Minibinder design against a putative transcriptional regulator

Target, a putative transcriptional regulator (possibly one domain of it): MNANLAPKKLRVRASVLDQARRLCGFTSDEQLGAELGLSSTTVRNLRHGRTSPTLITALKISRLAGVPIEGLIVEQADESAPAA

Starting design, a 93-residue minibinder: SRKASEELEYEVRRALVRLLRALERLAASGSDESAAAFWQEEASRFAERLLELLERYEDAGGTRMPPEIERFYERIMRILARIIERAERRNQQ

Predicted structure:
Amino acid sequence: MNANLAPKKLRVRASVLDQARRLCGFTSDEQLGAELGLSSTTVRNLRHGRTSPTLITALKISRLAGVPIEGLIVEQADESAPAA
Amino acid sequence: SRKASEELEYEVRRALVRLLRALERLAASGSDESAAAFWQEEASRFAERLLELLERYEDAGGTRMPPEIERFYERIMRILARIIERAERRNQQ
């Protein structure tokens, strides 16, 4: 038996962030961040797949981009502890 | 204030359960496009309600969800992962 399957982490599709900016008329991730209640650094981390969104952040992005939450998310293999 | 926050937490929990159930039924729809469309619309309605409630919770001074509510979030994320995986298999041809 094998119990070492790591759960996948959910990340935001960068294209959905771009759509939220386009629909809201934002020209920067700083403007998008202000709307989401996030710093521009946090938005960049989401864009580059470094962090998972909180539920409220995912819901806000879904509203701004006009995309259901299952359409804004991609799966990413879990970044396990350092290879040792 | 405290009473209002407890009422919001209850409403948040209720919206989370409804969103979770709609997403479970969406995941179970398989290739039935009519059922998938129905449950996707239901999930969207509950997601919008949940967002409205969460925004009011933050406005009332809530900054961190109770641990019970965060466990529902984890379950929602797992169901979303299954929906996304299934949809990606359908789109790869």
């Amino acid at each position: 038996m094998n119990a070492n399957l790591a759960p996948k982490k959910l990340r935001v599709r960068a294209s959905v962030l771009d759509q939220a900016r386009r629909l809201c008329g934002f020209t920067s991730d700083e403007q998008l961040g202000a709307e989401l209640g996030l710093s521009s650094t946090t938005v960049r981390n989401l864009r580059h797949g470094r962090t998972s969104p909180t539920l409220i952040t995912a819901l806000k992005i879904s509203r701004l981009a006009g995309v259901p939450i299952e359409g804004l998310i991609v799966e990413q293999a879990d970044e396990s502890a350092p290879a040792a | 204030s405290r009473k209002a926050s407890e009422e919001l937490e209850y409403e948040v929990r209720r919206a989370l359960v409804r969103l979770l159930r709609a997403l479970e039924r969406l995941a179970a729809s398989g290739s039935d496009e009519s059922a998938a469309a129905f449950w996707q619309e239901e999930a969207s309605r509950f997601a919008e309600r949940l967002l409205e409630l969460l925004e009011r919770y933050e406005d009332a001074g809530g900054t961190r969800m109770p641990p019970e509510i965060e466990r529902f979030y984890e379950r929602i994320m797992r169901i979303l992962a299954r929906i996304i995986e299934r949809a990606e298999r359908r789109n790869q041809q």

The site combined a helical face of the target, running from Leu55 to Arg63, with the stretch from Ile69 to Glu75 and the strand residue Leu10. Binder helix 2 lay along the helical face, while helix 3 reached from target Leu55 to Glu75. All structures and binding effects described here were computed, and none was measured experimentally. In each round, a script mutated the baseline, meaning the best design so far. Mutations always refer to the binder.

Round 1. p.Leu50Tyr replaced a helix 2 leucine that sat against target Leu55 and Leu59. It was predicted to be very harmful and was dropped. The variant could not be placed on the target with confidence. A long aromatic side chain ending in a hydroxyl probably fitted poorly between these aliphatic residues.

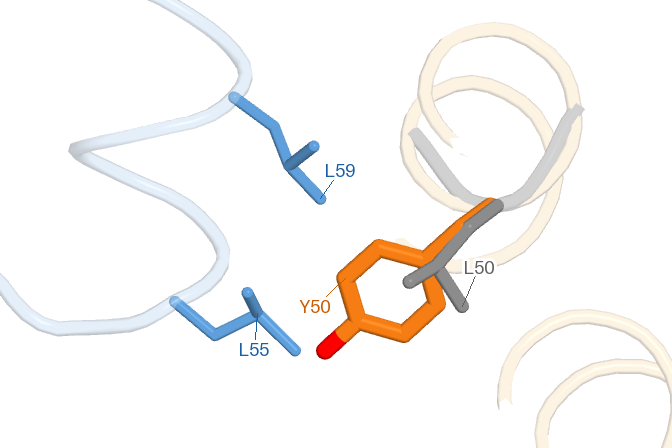
p.Leu50Tyr overlaid on the baseline's pose beside target Leu55 and Leu59, with the old side chain gray, the new one orange and target residues blue. The close-ups each come from a single predicted structure, whose polar contacts are dashed; the text counts only contacts that most of the models share.

Round 2. p.Ser44Val + p.Glu58His changed two helix 2 positions. Ser44 had grazed target Pro68, while Glu58 had rested on target Ile56 and formed a salt bridge with Lys60. The variant ranked far lower and was discarded. No reliable binding arrangement emerged. Losing the acid opposite the lysine may have mattered, but the valine could also have been responsible.

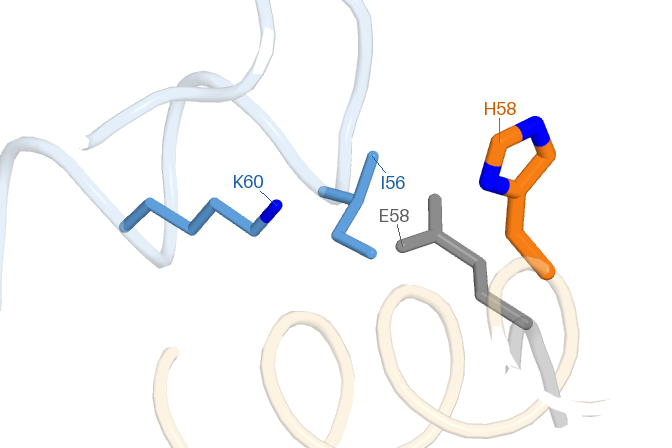
p.Glu58His overlaid on the baseline's pose, with target Ile56 and Lys60.

Round 3. p.Ala81His enlarged a helix 3 residue that touched target Glu75. The mutation was predicted to be harmless but brought no gain, so the baseline stayed. His81 hydrogen-bonded to target Glu75. Elsewhere, binder Gln40 met target Pro68, and a salt bridge from binder Glu48 to target Arg63 appeared as the one from Glu58 disappeared. These shifts apparently balanced out.

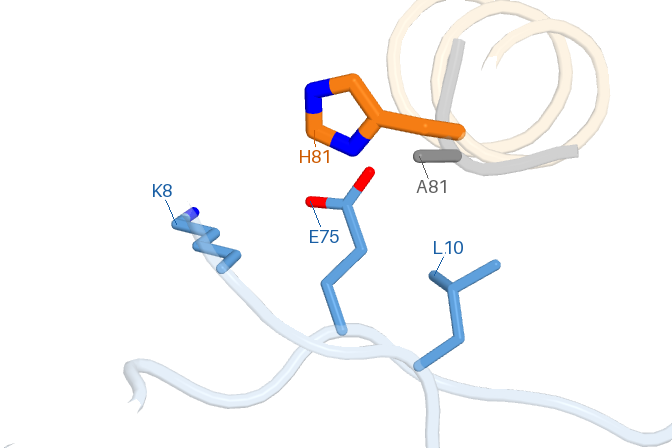
p.Ala81His with target Lys8, Leu10 and Glu75.

Round 4. p.Leu50Ile + p.Leu51Glu altered adjacent helix 2 leucines. Leu50 had contacted target Leu55 and Leu59, and Leu51 had lain across target Leu59, Lys60 and Arg63. The pair was predicted to impair binding and was rejected. Its placement was uncertain. Despite the nearby positive charges, glutamate may have been a poor cover for target Leu59, and the branched isoleucine may also have fitted badly.

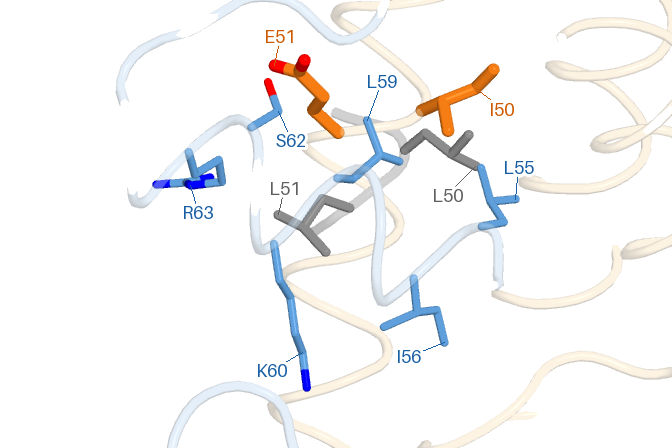
p.Leu50Ile + p.Leu51Glu with target Leu55, Leu59, Lys60 and Arg63.

Round 5. p.Ile84His + p.Arg86Gln fell near the end of helix 3, where Ile84 had touched target Ile73 and Glu75 and Arg86 had no lasting target contact. The variant ranked higher and became the baseline. His84 lay against target Val74 and Glu75, while Gln86 stayed clear. A polar ring may have suited this partly charged strand, though neither mutation was tested alone. The salt-bridge exchange of round 3 also recurred.

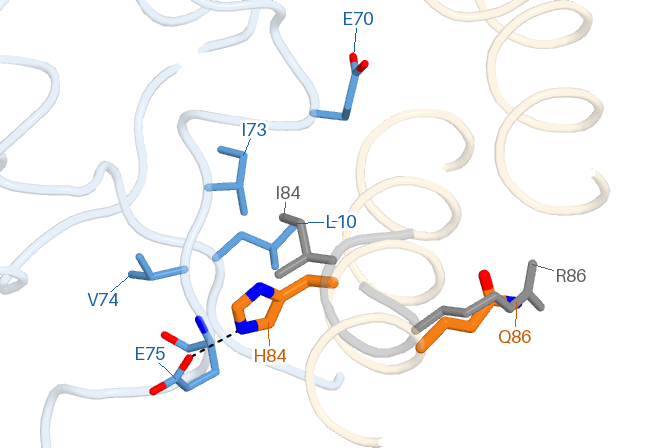
p.Ile84His + p.Arg86Gln with target Ile73, Val74 and Glu75.

Round 6. p.Tyr73Gln removed a helix 3 ring that had leaned on target Thr54 and Leu55 and hydrogen-bonded to the backbone of Pro53. It was predicted to improve binding and was carried forward. Gln73 kept only the Leu55 contact, but binder Ile76 and Met77 now reached that leucine too. The Glu48 salt bridge went away. The slimmer side chain probably let helix 3 settle around target Leu55, outweighing the lost hydrogen bond.

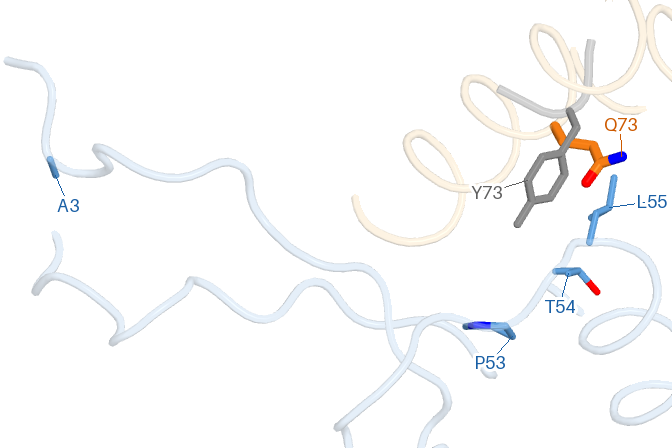
p.Tyr73Gln with target Pro53, Thr54 and Leu55.

Round 7. p.Leu80Ala shortened a helix 3 residue that by then pressed on target Ile69, Glu70 and Ile73. It was predicted to be very helpful and entered the baseline. Ala80 touched only target Glu70, and binder Ala81 left Glu75. However, binder Leu23 reached target Glu70, Met77 reached target Thr54, and Arg78 hydrogen-bonded to the backbone of target Lys8. The leucine had probably propped the two proteins apart.

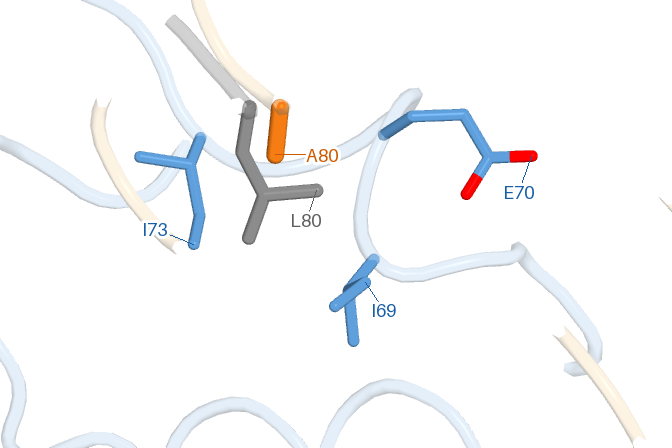
p.Leu80Ala with target Ile69, Glu70 and Ile73.

Round 8. p.Glu33Pro + p.Gln40Ala affected the early part of helix 2. Glu33 had no regular partner on the target, and Gln40 now only brushed target Pro68 and Glu70. The ranking hardly moved, and neither mutation was kept. Pro33 stayed off the target and Ala40 still skimmed Glu70, suggesting that both positions were peripheral.

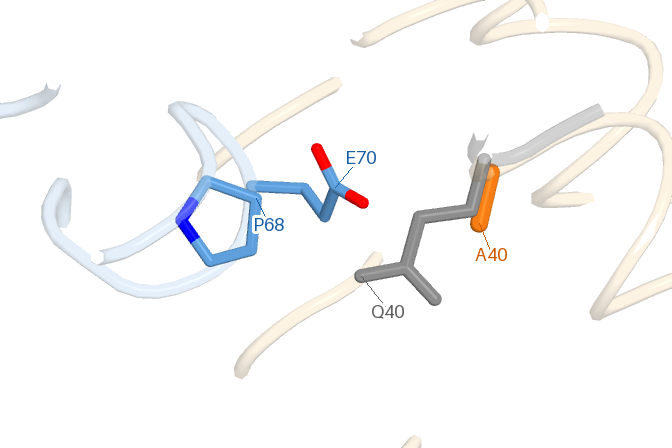
p.Gln40Ala with target Pro68 and Glu70.

Round 9. p.Arg45Glu + p.Met77Leu reversed a helix 2 charge outside the interface and replaced a helix 3 methionine that touched target Leu10, Thr54, Leu55 and Ile73. The pair was predicted to be harmless, with no advantage, and was not adopted. Glu45 made no persistent contact, while Leu77 retained target Leu55 and Ile73. Covering these hydrophobic residues may have been enough.

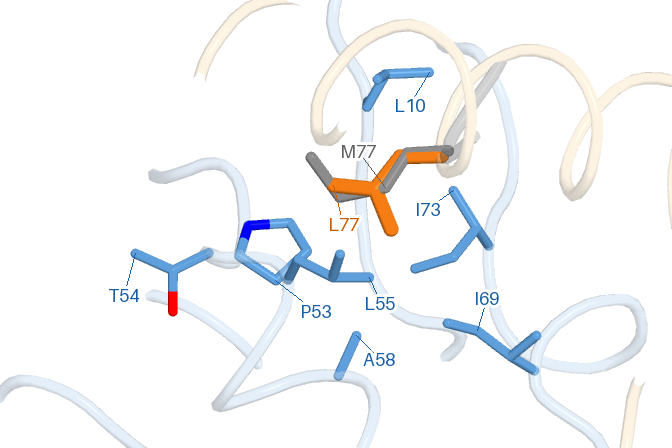
p.Met77Leu with target Leu10, Thr54, Leu55 and Ile73.

Round 10. p.Ile83Lys put a positive charge on helix 3 where isoleucine had rested against target Glu70. This ranked lower, leaving the baseline unchanged. Lys83 still touched the glutamate but formed no salt bridge. Binder Gln40 gained a hydrogen bond to target Glu70, while His84 lost target Val74. Isoleucine's compact hydrophobic bulk probably seated this end of the helix better.

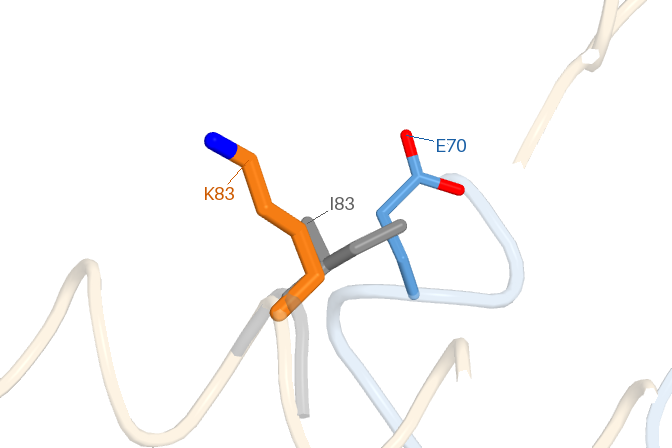
p.Ile83Lys with target Glu70.

Round 11. p.Leu16Ala + p.Val17Ile changed helix 1, where Leu16 had only just reached target Leu55 and Val17 had no stable target contact. Predicted binding was essentially unchanged, and the pair was set aside. Neither new residue engaged the target, so the faint leucine contact seemed dispensable.

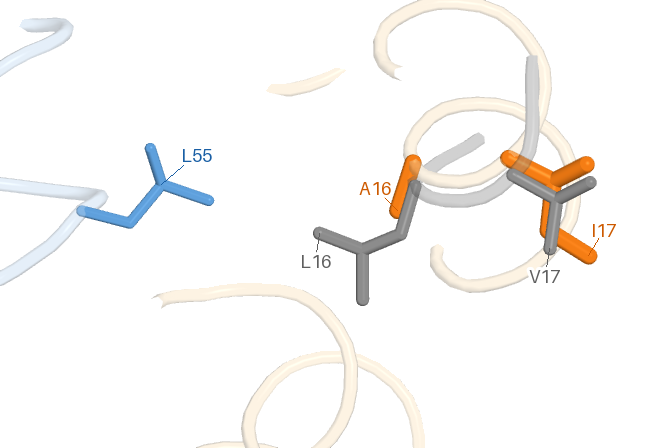
p.Leu16Ala + p.Val17Ile with target Leu55.

Round 12. p.Gln40Leu + p.Ile83Thr changed the glutamine at the fringe of target Pro68 and Glu70 and the isoleucine against Glu70. The combination was predicted to be harmful and was dropped. Leu40 settled on target Pro68, but Thr83 lost contact. Binder Ala80 gained target Ile69 and Arg82 formed a salt bridge with target Glu75, while Leu23 and His84 lost target Glu70 and Val74, respectively. The resemblance to round 10 pointed toward position 83, without isolating it.

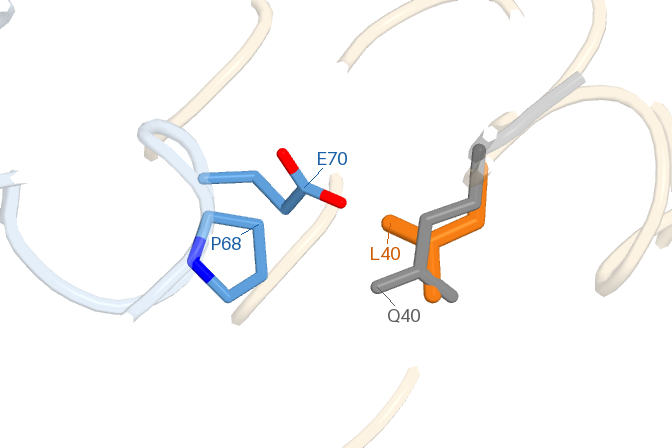
p.Gln40Leu with target Pro68 and Glu70.

Round 13. p.Leu51Tyr + p.Glu58Gln + p.Arg78Tyr changed three interface residues. Leu51 had covered target Leu59, Lys60 and Arg63, and Glu58 had touched target Ile56 and was again paired with Lys60. Arg78 had contacted target Leu10, the Lys8 backbone and, through a salt bridge, Glu75. The variant ranked lower and was rejected. Tyr51 kept the leucine's partners and hydrogen-bonded to target Arg63, but Gln58 only grazed Ile56 and Tyr78 retained just Leu10. Binder Glu55 also lost its salt bridge to target Arg63. The lost charge pairs plausibly outweighed the new bond.

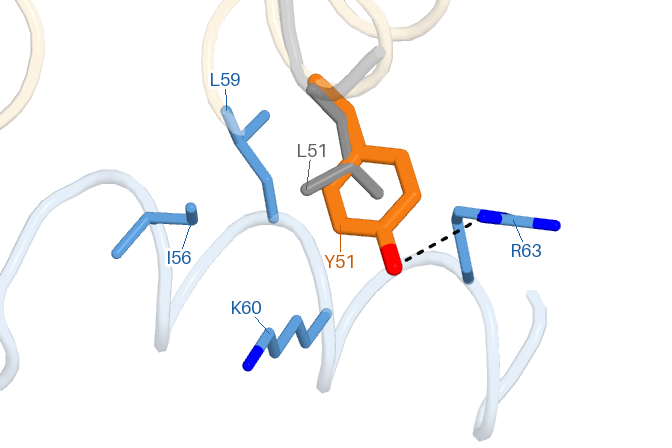
p.Leu51Tyr with target Ile56, Leu59, Lys60 and Arg63.

Round 14. p.Leu23Met + p.Leu51Phe + p.Arg78Lys involved all three helices. Leu23 had touched target Glu70, Leu51 had covered target Leu59, Lys60 and Arg63, and Arg78 had engaged target Lys8, Leu10 and Glu75. Predicted binding was greatly impaired, and the baseline stood. Met23 added target Ile69 and Phe51 added Ile56, yet binder Glu55 and Glu58 both lost their salt bridges. Lys78 made only glancing contacts. The ring may have displaced helix 2, and lysine may have been unable to replace arginine's broader hydrogen bonding.

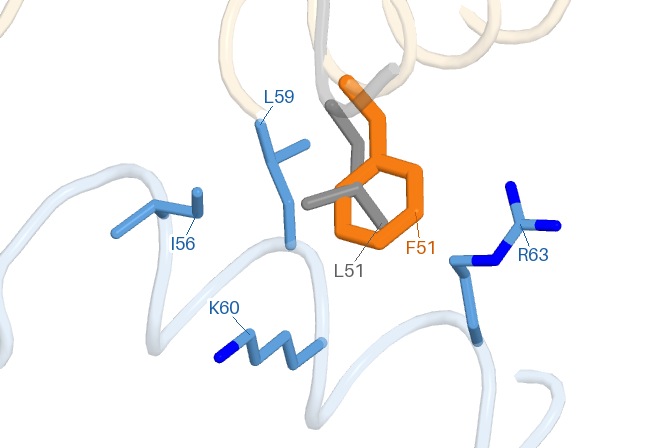
p.Leu51Phe with target Ile56, Leu59, Lys60 and Arg63.

Round 15. p.Ser29Ala removed a hydroxyl from a helix 1 position with no sustained target contact. The variant ranked about level with the baseline and was not retained. Ala29 likewise stayed off the target, which probably explained the lack of effect.

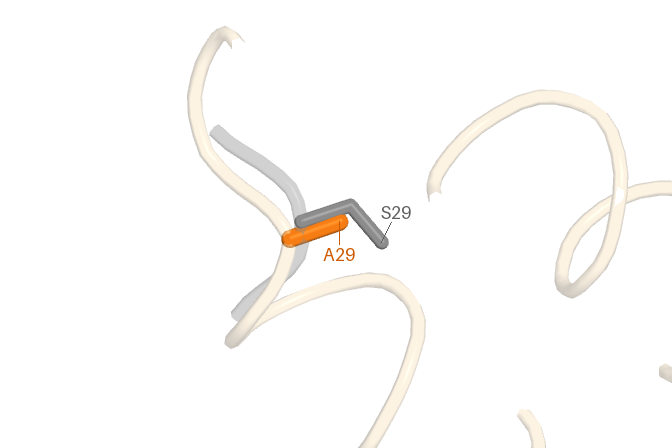
p.Ser29Ala, with no target residue near enough to be drawn.

Round 16. p.Gln40Ala, now on its own, trimmed the glutamine that brushed target Pro68 and Glu70. It was predicted to be harmless but no improvement, so Gln40 stayed. The alanine remained marginally in touch with target Glu70. As round 8 had suggested, the amide seemed to contribute little.

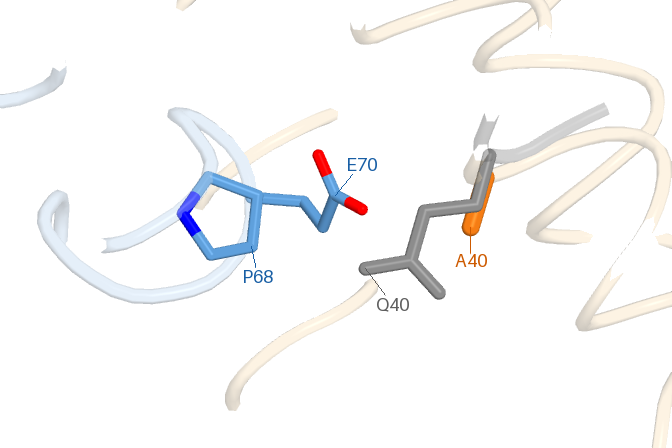
p.Gln40Ala with target Pro68 and Glu70.

Round 17. p.Leu51Tyr + p.Glu55Ile + p.Met77Asn replaced the leucine over target Leu59, Lys60 and Arg63, the glutamate paired with target Arg63, and the methionine against target Leu10, Thr54, Leu55 and Ile73. The set was predicted to be severely harmful and was discarded. No dependable model of the complex resulted. Crowding at 51, a lost charge at 55 and a polar group among hydrophobic residues at 77 could each have contributed.

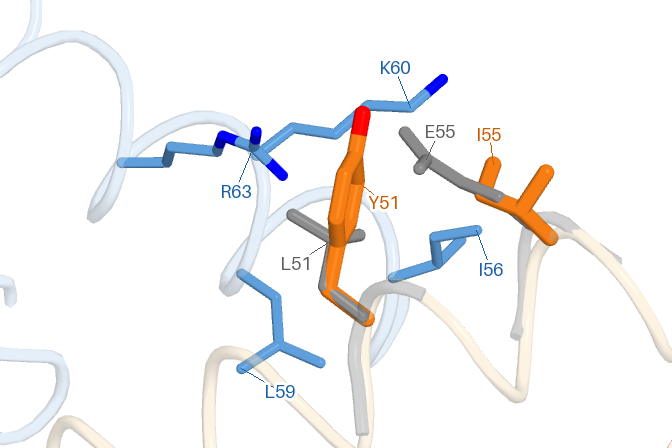
p.Leu51Tyr + p.Glu55Ile with target Ile56, Leu59, Lys60 and Arg63.

Round 18. p.Leu19His + p.Phe72Leu + p.Met77Leu changed a helix 1 leucine that grazed target Ile69, a helix 3 phenylalanine with no steady target partner, and the methionine on target Leu10, Thr54, Leu55 and Ile73. The variant ranked higher and became the baseline. His19 and Ala80 both packed against target Ile69, Leu72 stayed clear, and Leu77 kept target Leu55 and Ile73. Binder Arg78 lost its salt bridge. Since the round 9 pair containing Leu77 had been neutral, better coverage of target Ile69 was a plausible, unproven explanation.

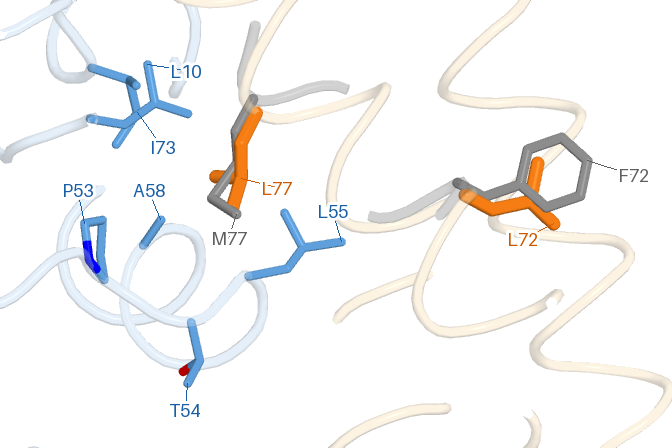
p.Phe72Leu + p.Met77Leu with target Leu10, Thr54, Leu55 and Ile73.

Round 19. p.Leu77Arg + p.Ala80Val enlarged two helix 3 residues. Leu77 had touched target Leu55 and Ile73, and Ala80 had touched target Ile69 and Glu70. The pair was predicted to impair binding and was not kept. Arg77 held only target Leu55. Val80 added Ile73, but binder His19 lost target Ile69 and Arg78 lost target Leu10. A charge in the hydrophobic patch, renewed bulk at 80, or both may have pushed the binder outward.

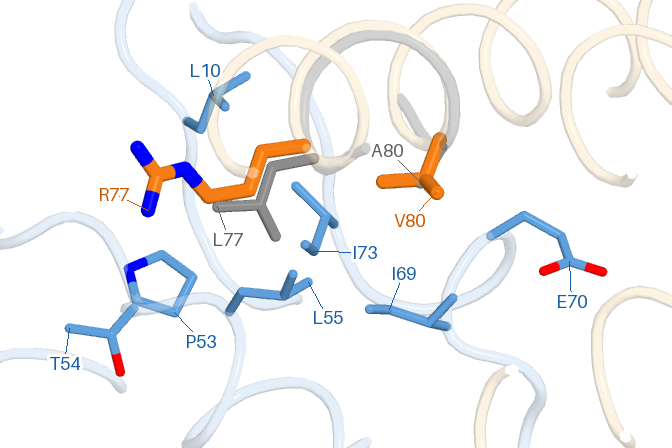
p.Leu77Arg + p.Ala80Val with target Leu55, Ile69, Glu70 and Ile73.

The best design came from round 18 and carried p.Leu19His + p.Phe72Leu + p.Tyr73Gln + p.Met77Leu + p.Leu80Ala + p.Ile84His + p.Arg86Gln. It ranked far higher than the start, and its interface was predicted with confidence.

Final sequence: SRKASEELEYEVRRALVRHLRALERLAASGSDESAAAFWQEEASRFAERLLELLERYEDAGGTRMPPEIERLQERILRIAARIHEQAERRNQQ

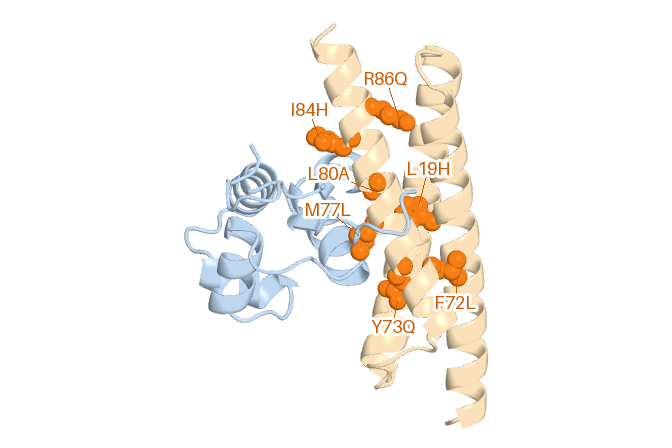
The whole final complex, with the target pale blue, the binder pale orange and side chains that differ from the start as orange spheres.

On helix 2, the predictions favored leucines at binder positions 50 and 51 over target Leu59, flanked by Glu55 and Glu58 facing target Arg63 and Lys60. Binder Leu54 covered target Ile56 but was never varied. Tyrosine at 50 was predicted to be very harmful. Every variant with an aromatic or acidic residue at 51, or without one of those glutamates, also ranked lower, though each carried other mutations.

On helix 3, the predictions favored side chains that allowed a close approach: above all alanine at 80 against target Ile69 and Glu70, and glutamine over tyrosine at 73 beside target Leu55. They also favored leucine or methionine at 77 on target Leu55 and Ile73, isoleucine at 83 against target Glu70, and arginine at 78 for the target Lys8 backbone. Histidines at 19 and 84, against target Ile69 and Val74, belonged to favored combinations. The features to avoid appeared to be extra bulk at 50, 51 and 80 and polar or charged replacements at 77 and 83, with the clearest evidence at 50, 80 and 83.